The starting design is a nanobody that sits against a helical surface of the RNA polymerase-binding transcription factor DksA from Halomonadaceae, using both its framework and its complementarity-determining regions (CDRs). All structures and binding effects described here are model predictions, and experiments might show otherwise.

Target sequence: MADRKQELEALREELVARLDRYQAHREQKGAPLDKDTEDASTETVNDEVIQALQQEAEDELRQVLHALKRLAAGEGDACEQCGEPIGDARLRALPYTTHCRRCAERL

Starting nanobody: QLQLVESGGGLVQAGGSLRLSCTASGSAEEMGWFRQGPGKEREFVAVIWVDDGGTYYVDSVKGRFTISRDNAKNTLYLQMNSLKSEDTAVYYCAASDEDSGLKFGYWGKGTRVTVSS

Co-folded model of the target and the binder:
Amino acid sequence: MADRKQELEALREELVARLDRYQAHREQKGAPLDKDTEDASTETVNDEVIQALQQEAEDELRQVLHALKRLAAGEGDACEQCGEPIGDARLRALPYTTHCRRCAERL
Amino acid sequence: QLQLVESGGGLVQAGGSLRLSCTASGSAEEMGWFRQGPGKEREFVAVIWVDDGGTYYVDSVKGRFTISRDNAKNTLYLQMNSLKSEDTAVYYCAASDEDSGLKFGYWGKGTRVTVSS
């Protein structure tokens, strides 16, 4: 079974590769090939969707890196806000969370 | 809008050293280095958090690479020692700006490092 470090490292690599592909896609989308899709308003919506996905992936990468830093420092299972343990079930469901459920609900 | 300019890449012999720089046009919250080797996906190298100076490195560069920052100049550095041929890549600087606080939204165009045996 994969440990949390290994899972976070896999997410890190997936997100870095995904961001690279989003950037390449956006550069390619300025090319004439996307204009063959019939509709400028459709292209504008697709641009906004890709930009939103890129922003989400960038934010997720920051969270993954922060969790990896804490894990390497021996702090990965403690809530960043209150210091109480983050439950194992929560860490499995949200591998890069740095907050226990109670503190996360107050955010 | 934050702009990032990398410099310092070049050709270096295996076992040698090289220092990369990345100058940001404004304040950043986190800054990091990524790289893409020939025929490979882009990968994480190192990151520094501006607020506490904390650092984190991918395992393959620990002990050989040092990330650092000159806060007054908004300049990120990567000191690369004991270089190996597998370190050959285009190196990219990335940053989050102070407005977002939550995302790596800015990337440089890269600087090429070639390590010869």
């Amino acid at each position: 079974m994969a440990d949390r470090k290994q899972e976070l490292e896999a997410l890190r690599e997936e997100l870095v590769a995904r961001l690279d592909r989003y950037q390449a896609h956006r550069e390619q989308k300025g090319a004439p090939l996307d204009k063959d899709t019939e509709d400028a308003s459709t292209e504008t919506v697709n641009d906004e969707v890709i930009q939103a996905l890129q922003q989400e992936a960038e934010d997720e990468l920051r969270q993954v890196l922060h969790a990896l830093k804490r894990l390497a420092a021996g702090e990965g299972d403690a809530c960043e806000q209150c210091g109480e343990p983050i439950g194992d079930a929560r860490l499995r469901a949200l591998p890069y969370t740095t907050h226990c459920r109670r503190c996360a609900e107050r955010l | 809008q934050l702009q990032l300019v990398e410099s310092g890449g070049g050709l270096v012999q295996a076992g040698g050293s090289l220092r990369l720089s990345c100058t940001a046009s404004g304040s950043a919250e986190e800054m990091g280095w990524f790289r893409q080797g020939p025929g490979k996906e882009r990968e994480f190298v190192a990151v520094i958090w501006v607020d506490d100076g904390g650092t984190y490195y991918v395992d393959s560069v620990k002990g050989r690479f040092t990330i650092s920052r000159d806060n007054a100049k908004n300049t990120l550095y990567l000191q690369m020692n004991s270089l190996k041929s597998e370190d050959t890549a285009v190196y990219y600087c990335a940053a989050s700006d102070e407005d977002s606080g939550l995302k790596f939204g800015y990337w440089g165009k890269g600087t090429r490092v070639t390590v010869s045996s």

Numbering runs sequentially along each chain and follows no antibody scheme. The binder's Phe34, Phe44, Trp49, Tyr56 and Phe104 cover a hydrophobic strip formed by target Val16, Leu61, Leu65 and Leu68. Around it, binder Glu30, Arg42, Asp52 and Asp59 form salt bridges with target Arg62, Asp20, Lys69 and Lys5, respectively. Each variant is made from, and compared with, the parent sequence, meaning the best design up to that point.

K103D/G105Y, in CDR3, is predicted to impair binding severely. In the parent, Lys103 lies against target Gln55, Glu58 and Asp59, while Gly105 grazes Glu58. The variant cannot be placed reliably on the target. Aspartate may be repelled by this acidic patch, or tyrosine may crowd it.

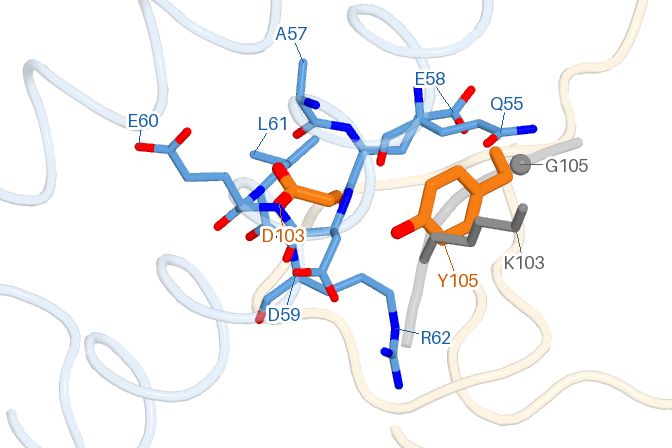
K103D/G105Y overlaid on the parent near target Gln55 and Ala57 to Arg62, with old side chains gray, new ones orange and target residues blue. Here and below, any dashes link polar atoms that lie close in one sampled model; some don't hold up in repeat predictions, and the text doesn't count them.

D52K, in CDR2, is expected to reduce affinity greatly. Asp52 pairs with target Lys69, so the change replaces an attraction with a likely repulsion. No dependable bound arrangement emerges.

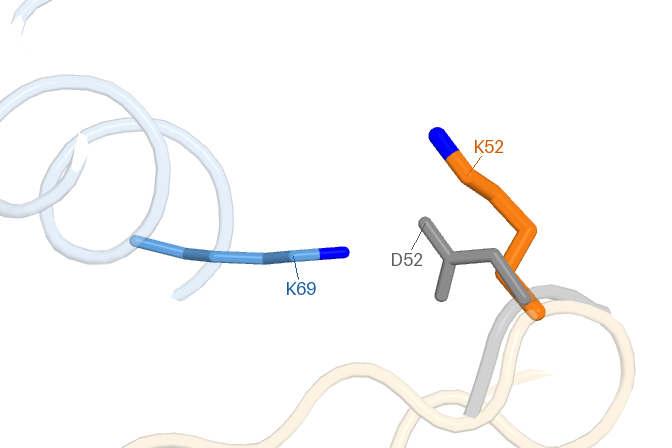
D52K overlaid on the parent beside target Lys69.

W49F, also in CDR2, is predicted to be strongly deleterious. Trp49 spans target Leu65, His66 and Lys69, whereas the variant's placement is uncertain. Phenylalanine remains aromatic, but its smaller ring may cover too little of this surface.

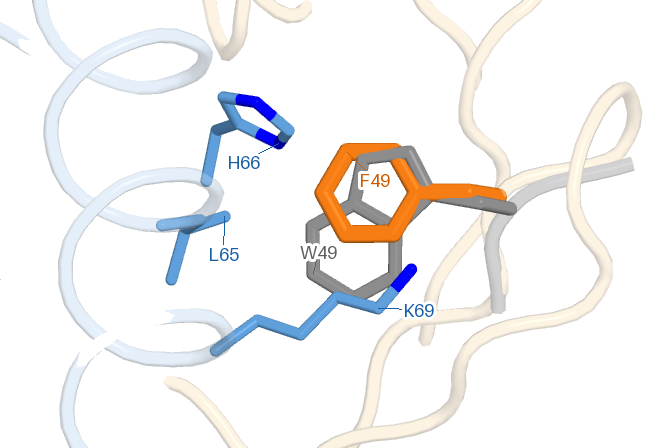
W49F overlaid on the parent beside target Leu65, His66 and Lys69.

For G101H/L102G, in CDR3, the prediction is much poorer binding. Gly101 has no lasting target contact, but the Leu102 backbone hydrogen-bonds to target Arg62. The variant has no well-defined binding mode. Shifting the flexible glycine along the loop may disturb that backbone, although neither change is isolated.

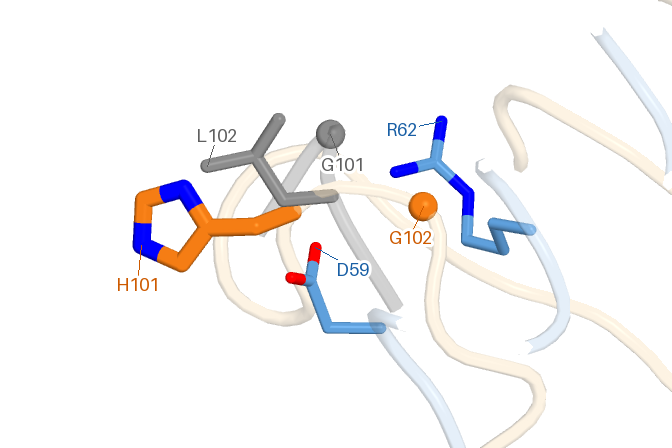
G101H/L102G overlaid on the parent near target Asp59 and Arg62.

E30W, in CDR1, is predicted to be very harmful. Glu30 rests against target Arg62 and complements its charge. Tryptophan removes the negative charge and adds bulk, either of which could explain why no convincing complex is obtained.

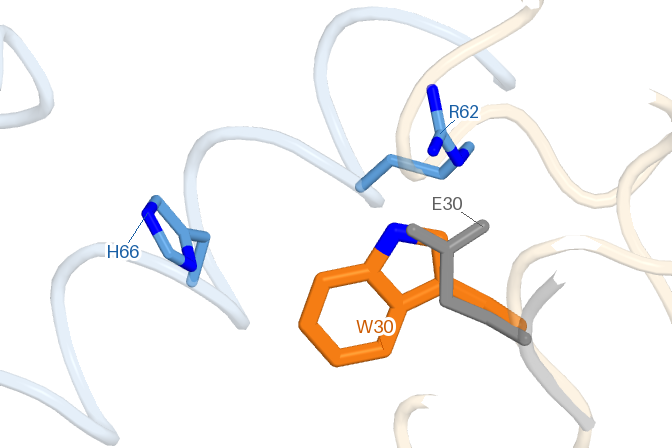
E30W overlaid on the parent near target Arg62 and His66.

D52Q is expected to reduce affinity sharply. Glutamine can form hydrogen bonds but cannot reproduce the salt bridge to target Lys69, and the variant's contacts are unresolved. Because neutral and positive replacements both fare badly, the negative charge itself probably matters.

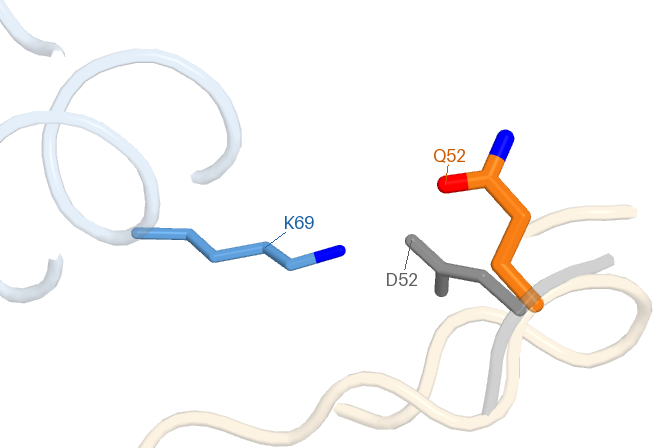
D52Q overlaid on the parent beside target Lys69.

K103R is predicted to improve binding. Arg103 keeps the contacts with target Gln55, Glu58 and Asp59 and adds a salt bridge to Glu58. Its longer reach and broad guanidinium group plausibly engage the carboxylate better than lysine does. K103R joins the parent sequence.

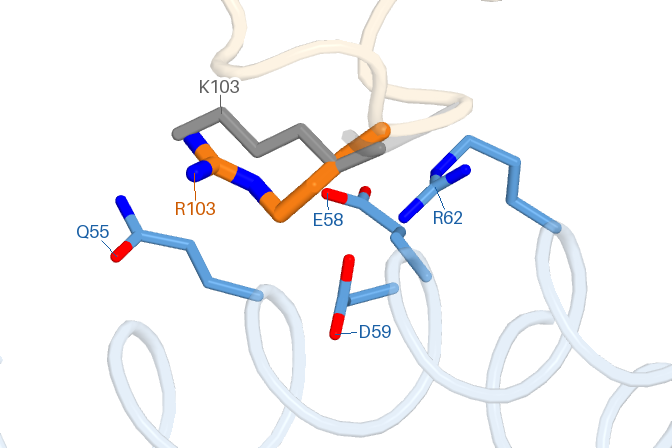
K103R with target Gln55, Glu58, Asp59 and Arg62.

G101H/L102E is predicted to be highly deleterious. In the updated parent, Gly101 brushes target Asp59, and Leu102 both leans on and hydrogen-bonds to target Arg62. No reliable arrangement is found for the variant. Glutamate might seem a good partner for Arg62, but target Glu58 and Asp59 could repel it, and histidine may share the blame.

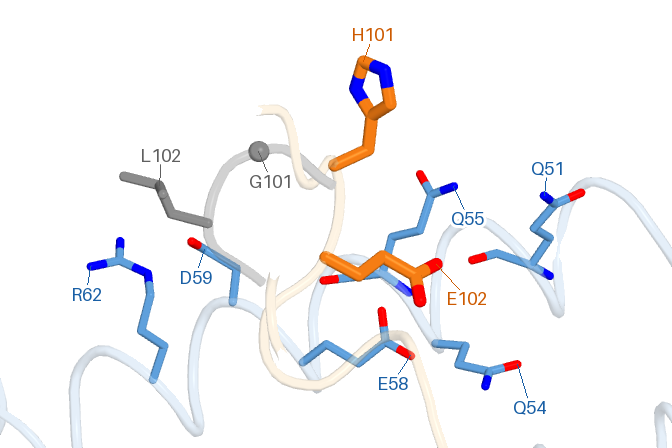
G101H/L102E overlaid on the parent near target Gln55, Glu58, Asp59 and Arg62.

E30W, now in the Arg103 background, is again expected to reduce affinity greatly. Here Glu30 touches target Arg62 without a salt bridge, yet replacing it still leaves the complex ill-defined. Loss of that bridge is therefore unlikely to be the whole explanation, and size may contribute.

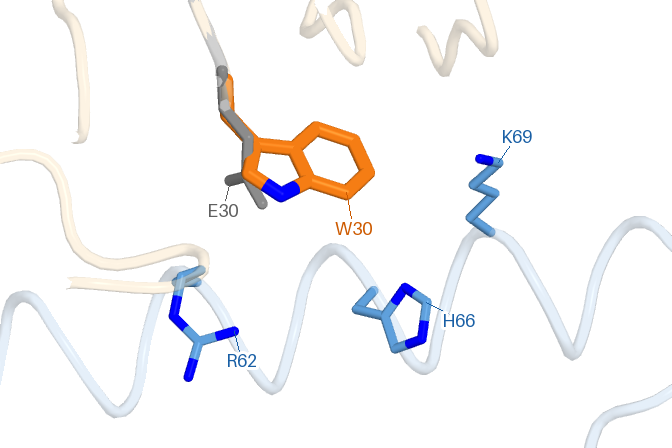
E30W overlaid on the parent near target Arg62, His66 and Lys69.

W49I/L102Q is predicted to impair binding heavily. Trp49 covers target Leu65 and Lys69, and Leu102 lies along target Arg62. The changes shrink the first side chain and make the second polar, and the variant has no trustworthy placement. Either could be responsible.

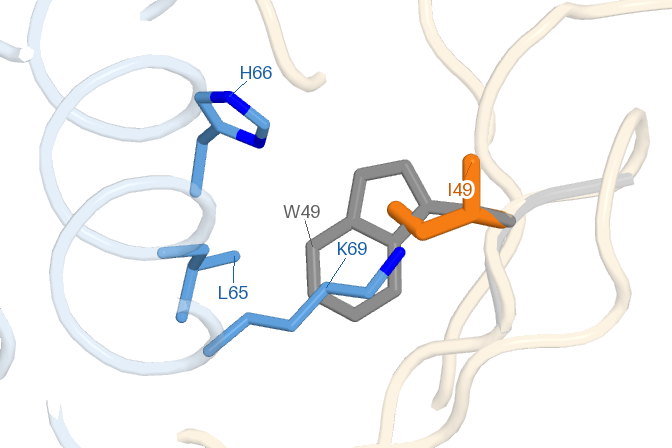
W49I overlaid on the parent beside target Leu65, His66 and Lys69.

Y56V/G101Y is expected to enhance affinity. At position 56, just beyond CDR2, valine gives up tyrosine's hydrogen bond to target Arg12, keeps contact with Leu68 and gains contact with Lys69. Binder Val47 also meets target Leu65, suggesting that the smaller residue lets this face settle closer. Tyr101 only skims target Arg62, much as glycine skims target Asp59. Both changes are carried forward.

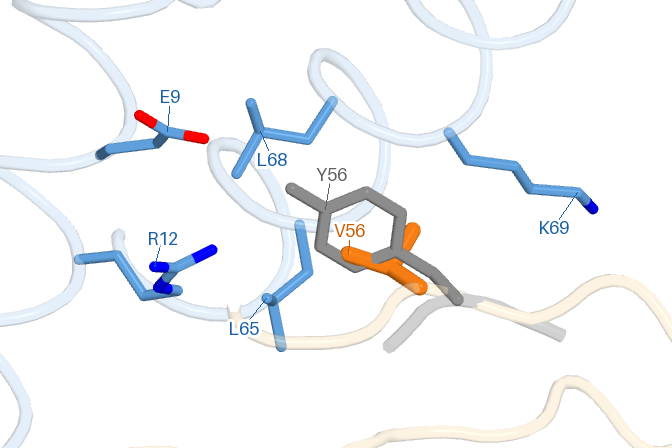
Y56V with target Glu9, Arg12, Leu65, Leu68 and Lys69.

E30Y/W49F is predicted to be very harmful. Tyr30 rests on target Arg62, which Glu30 only grazes in this parent, and Phe49 retains the contacts with target Leu65 and Lys69. The losses appear elsewhere, as binder Phe34 leaves target Leu61 and binder Arg103 leaves target Asp59. This suggests a shifted fit. Since W49F alone fares badly in the starting design, the contribution of Tyr30 is unclear.

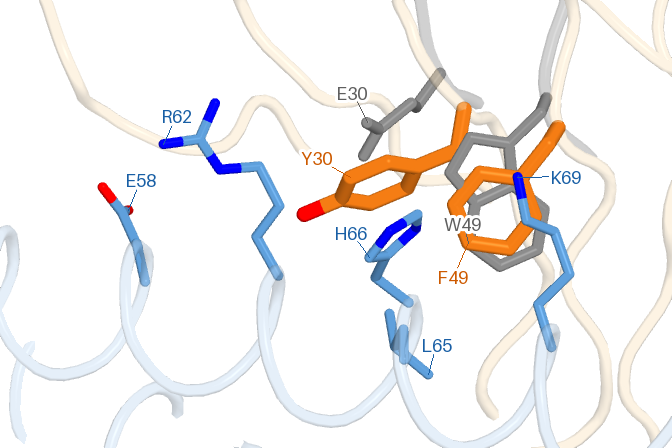
E30Y/W49F with target Glu58, Arg62, Leu65, His66 and Lys69.

V56Y, which restores tyrosine while keeping Tyr101, is predicted to impair binding. The hydrogen bond to target Arg12 returns, but position 56 loses target Lys69 and binder Val47 loses target Leu65. The reversal isolates a benefit from Val56 and suggests that close nonpolar packing outweighs the hydrogen bond. Valine stays.

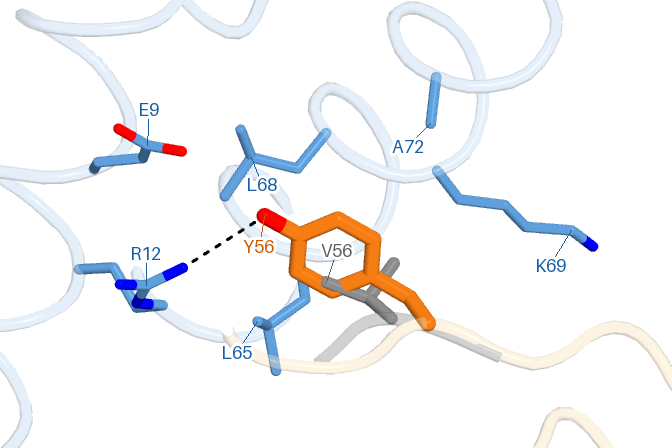
V56Y with target Glu9, Arg12, Leu65, Leu68, Lys69 and Ala72.

S96V, near the start of CDR3, is predicted to be beneficial. Ser96 makes no persistent contact, whereas Val96 reaches target Arg62. Its branched hydrocarbon side chain probably supports the aliphatic part of the arginine. S96V enters the parent sequence.

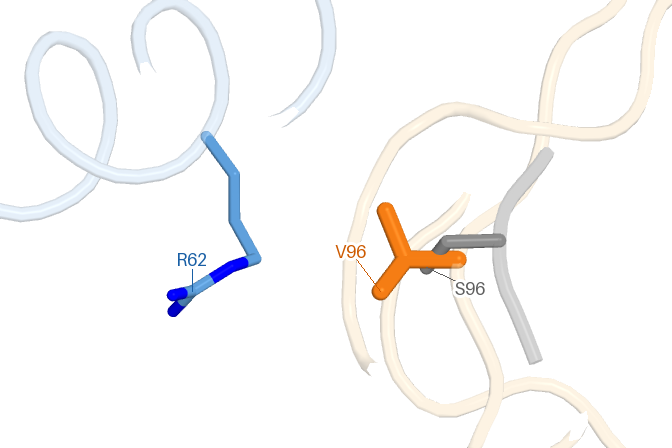
S96V with target Arg62.

With R103N, a large reduction in affinity is expected. Arg103 lies across target Gln55, Glu58 and Asp59 and pairs with Glu58, while the variant cannot be positioned with confidence. Short, neutral asparagine presumably lacks both the reach and the charge that suit this patch.

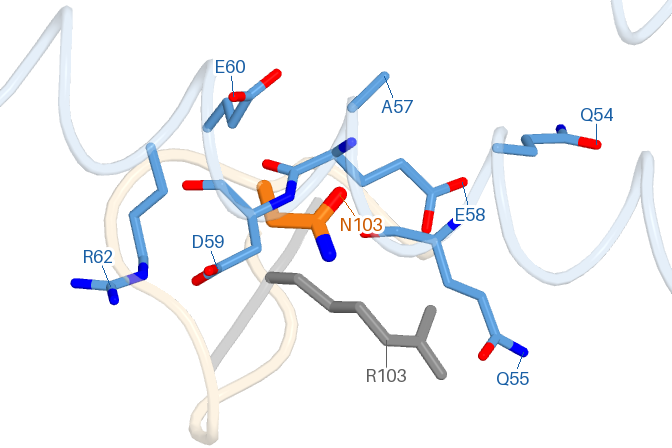
R103N overlaid on the parent near target Gln55, Glu58, Asp59 and Arg62.

E30W/V56L is predicted to be severely deleterious. The parent's Glu30 contacts target Arg62, and its Val56 contacts target Leu68 and Lys69, but the variant yields no credible interface. E30W alone fares as badly in earlier backgrounds, so little can be concluded about leucine.

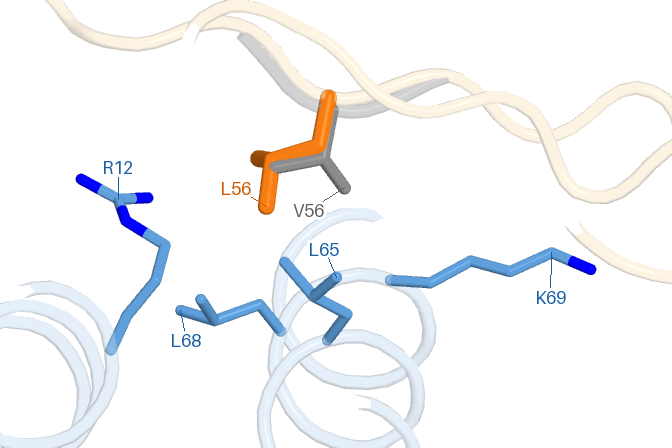
V56L overlaid on the parent near target Arg12, Leu65, Leu68 and Lys69.

V56S is predicted to impair binding greatly. Serine offers little nonpolar surface to replace valine's contacts with target Leu68 and Lys69, and the bound arrangement becomes uncertain. Together with the tyrosine result, this suggests that position 56 is best served by a side chain that is hydrophobic as well as compact.

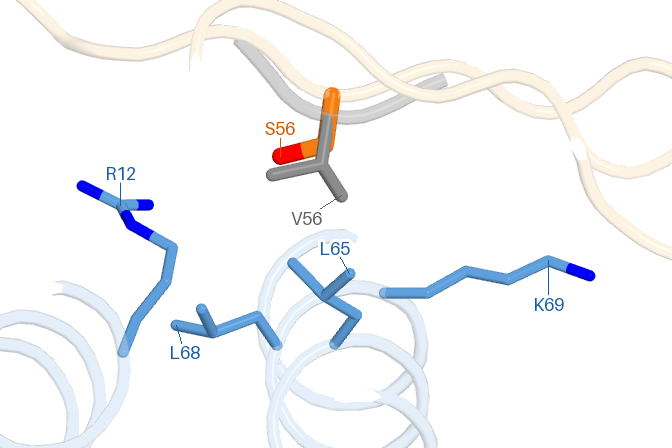
V56S overlaid on the parent near target Arg12, Leu65, Leu68 and Lys69.

The best design overall carries Y56V/S96V/G101Y/K103R. It is predicted to bind far better than the starting design, and its interface is modelled with moderate confidence.

Final nanobody: QLQLVESGGGLVQAGGSLRLSCTASGSAEEMGWFRQGPGKEREFVAVIWVDDGGTVYVDSVKGRFTISRDNAKNTLYLQMNSLKSEDTAVYYCAAVDEDSYLRFGYWGKGTRVTVSS

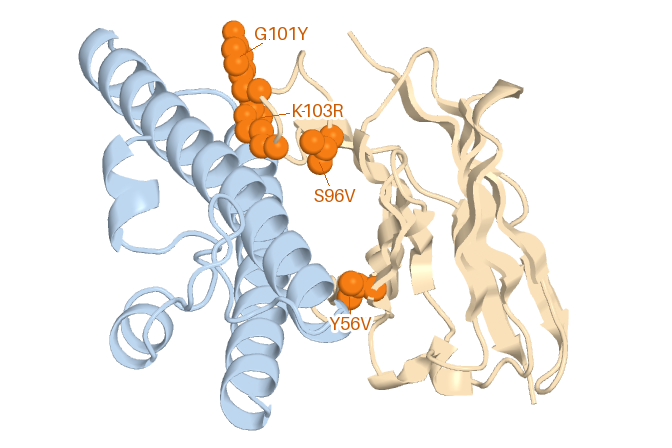
The final complex, with the target pale blue, the binder pale orange and the side chains that differ from the start shown as orange spheres.

For this target, the predictions favor a closely fitted hydrophobic center bordered by complementary charges. Binder Phe34, Phe44, Val47 and Phe104 cover target Val16, Leu61 and Leu65, although no variant tests them. Beside these, position 49 favors the large ring of tryptophan, and position 56 favors valine against target Leu68 and Lys69. Target Arg62 is best surrounded by binder Glu30, Val96, Leu102 and Phe104, with the Leu102 backbone supplying a hydrogen bond. Tyr101 has no established benefit of its own.

At the edges, the predictions favor an acidic residue at 52 facing target Lys69 and arginine at 103 facing target Glu58. Untested salt bridges also link binder Glu41, Arg42 and Asp59 to target Arg21, Asp20 and Lys5, respectively. The predictions argue against tryptophan at 30, a smaller ring at 49, loss of charge at 52 or 103, serine or tyrosine at 56, and pairing histidine at 101 with glycine or glutamate at 102.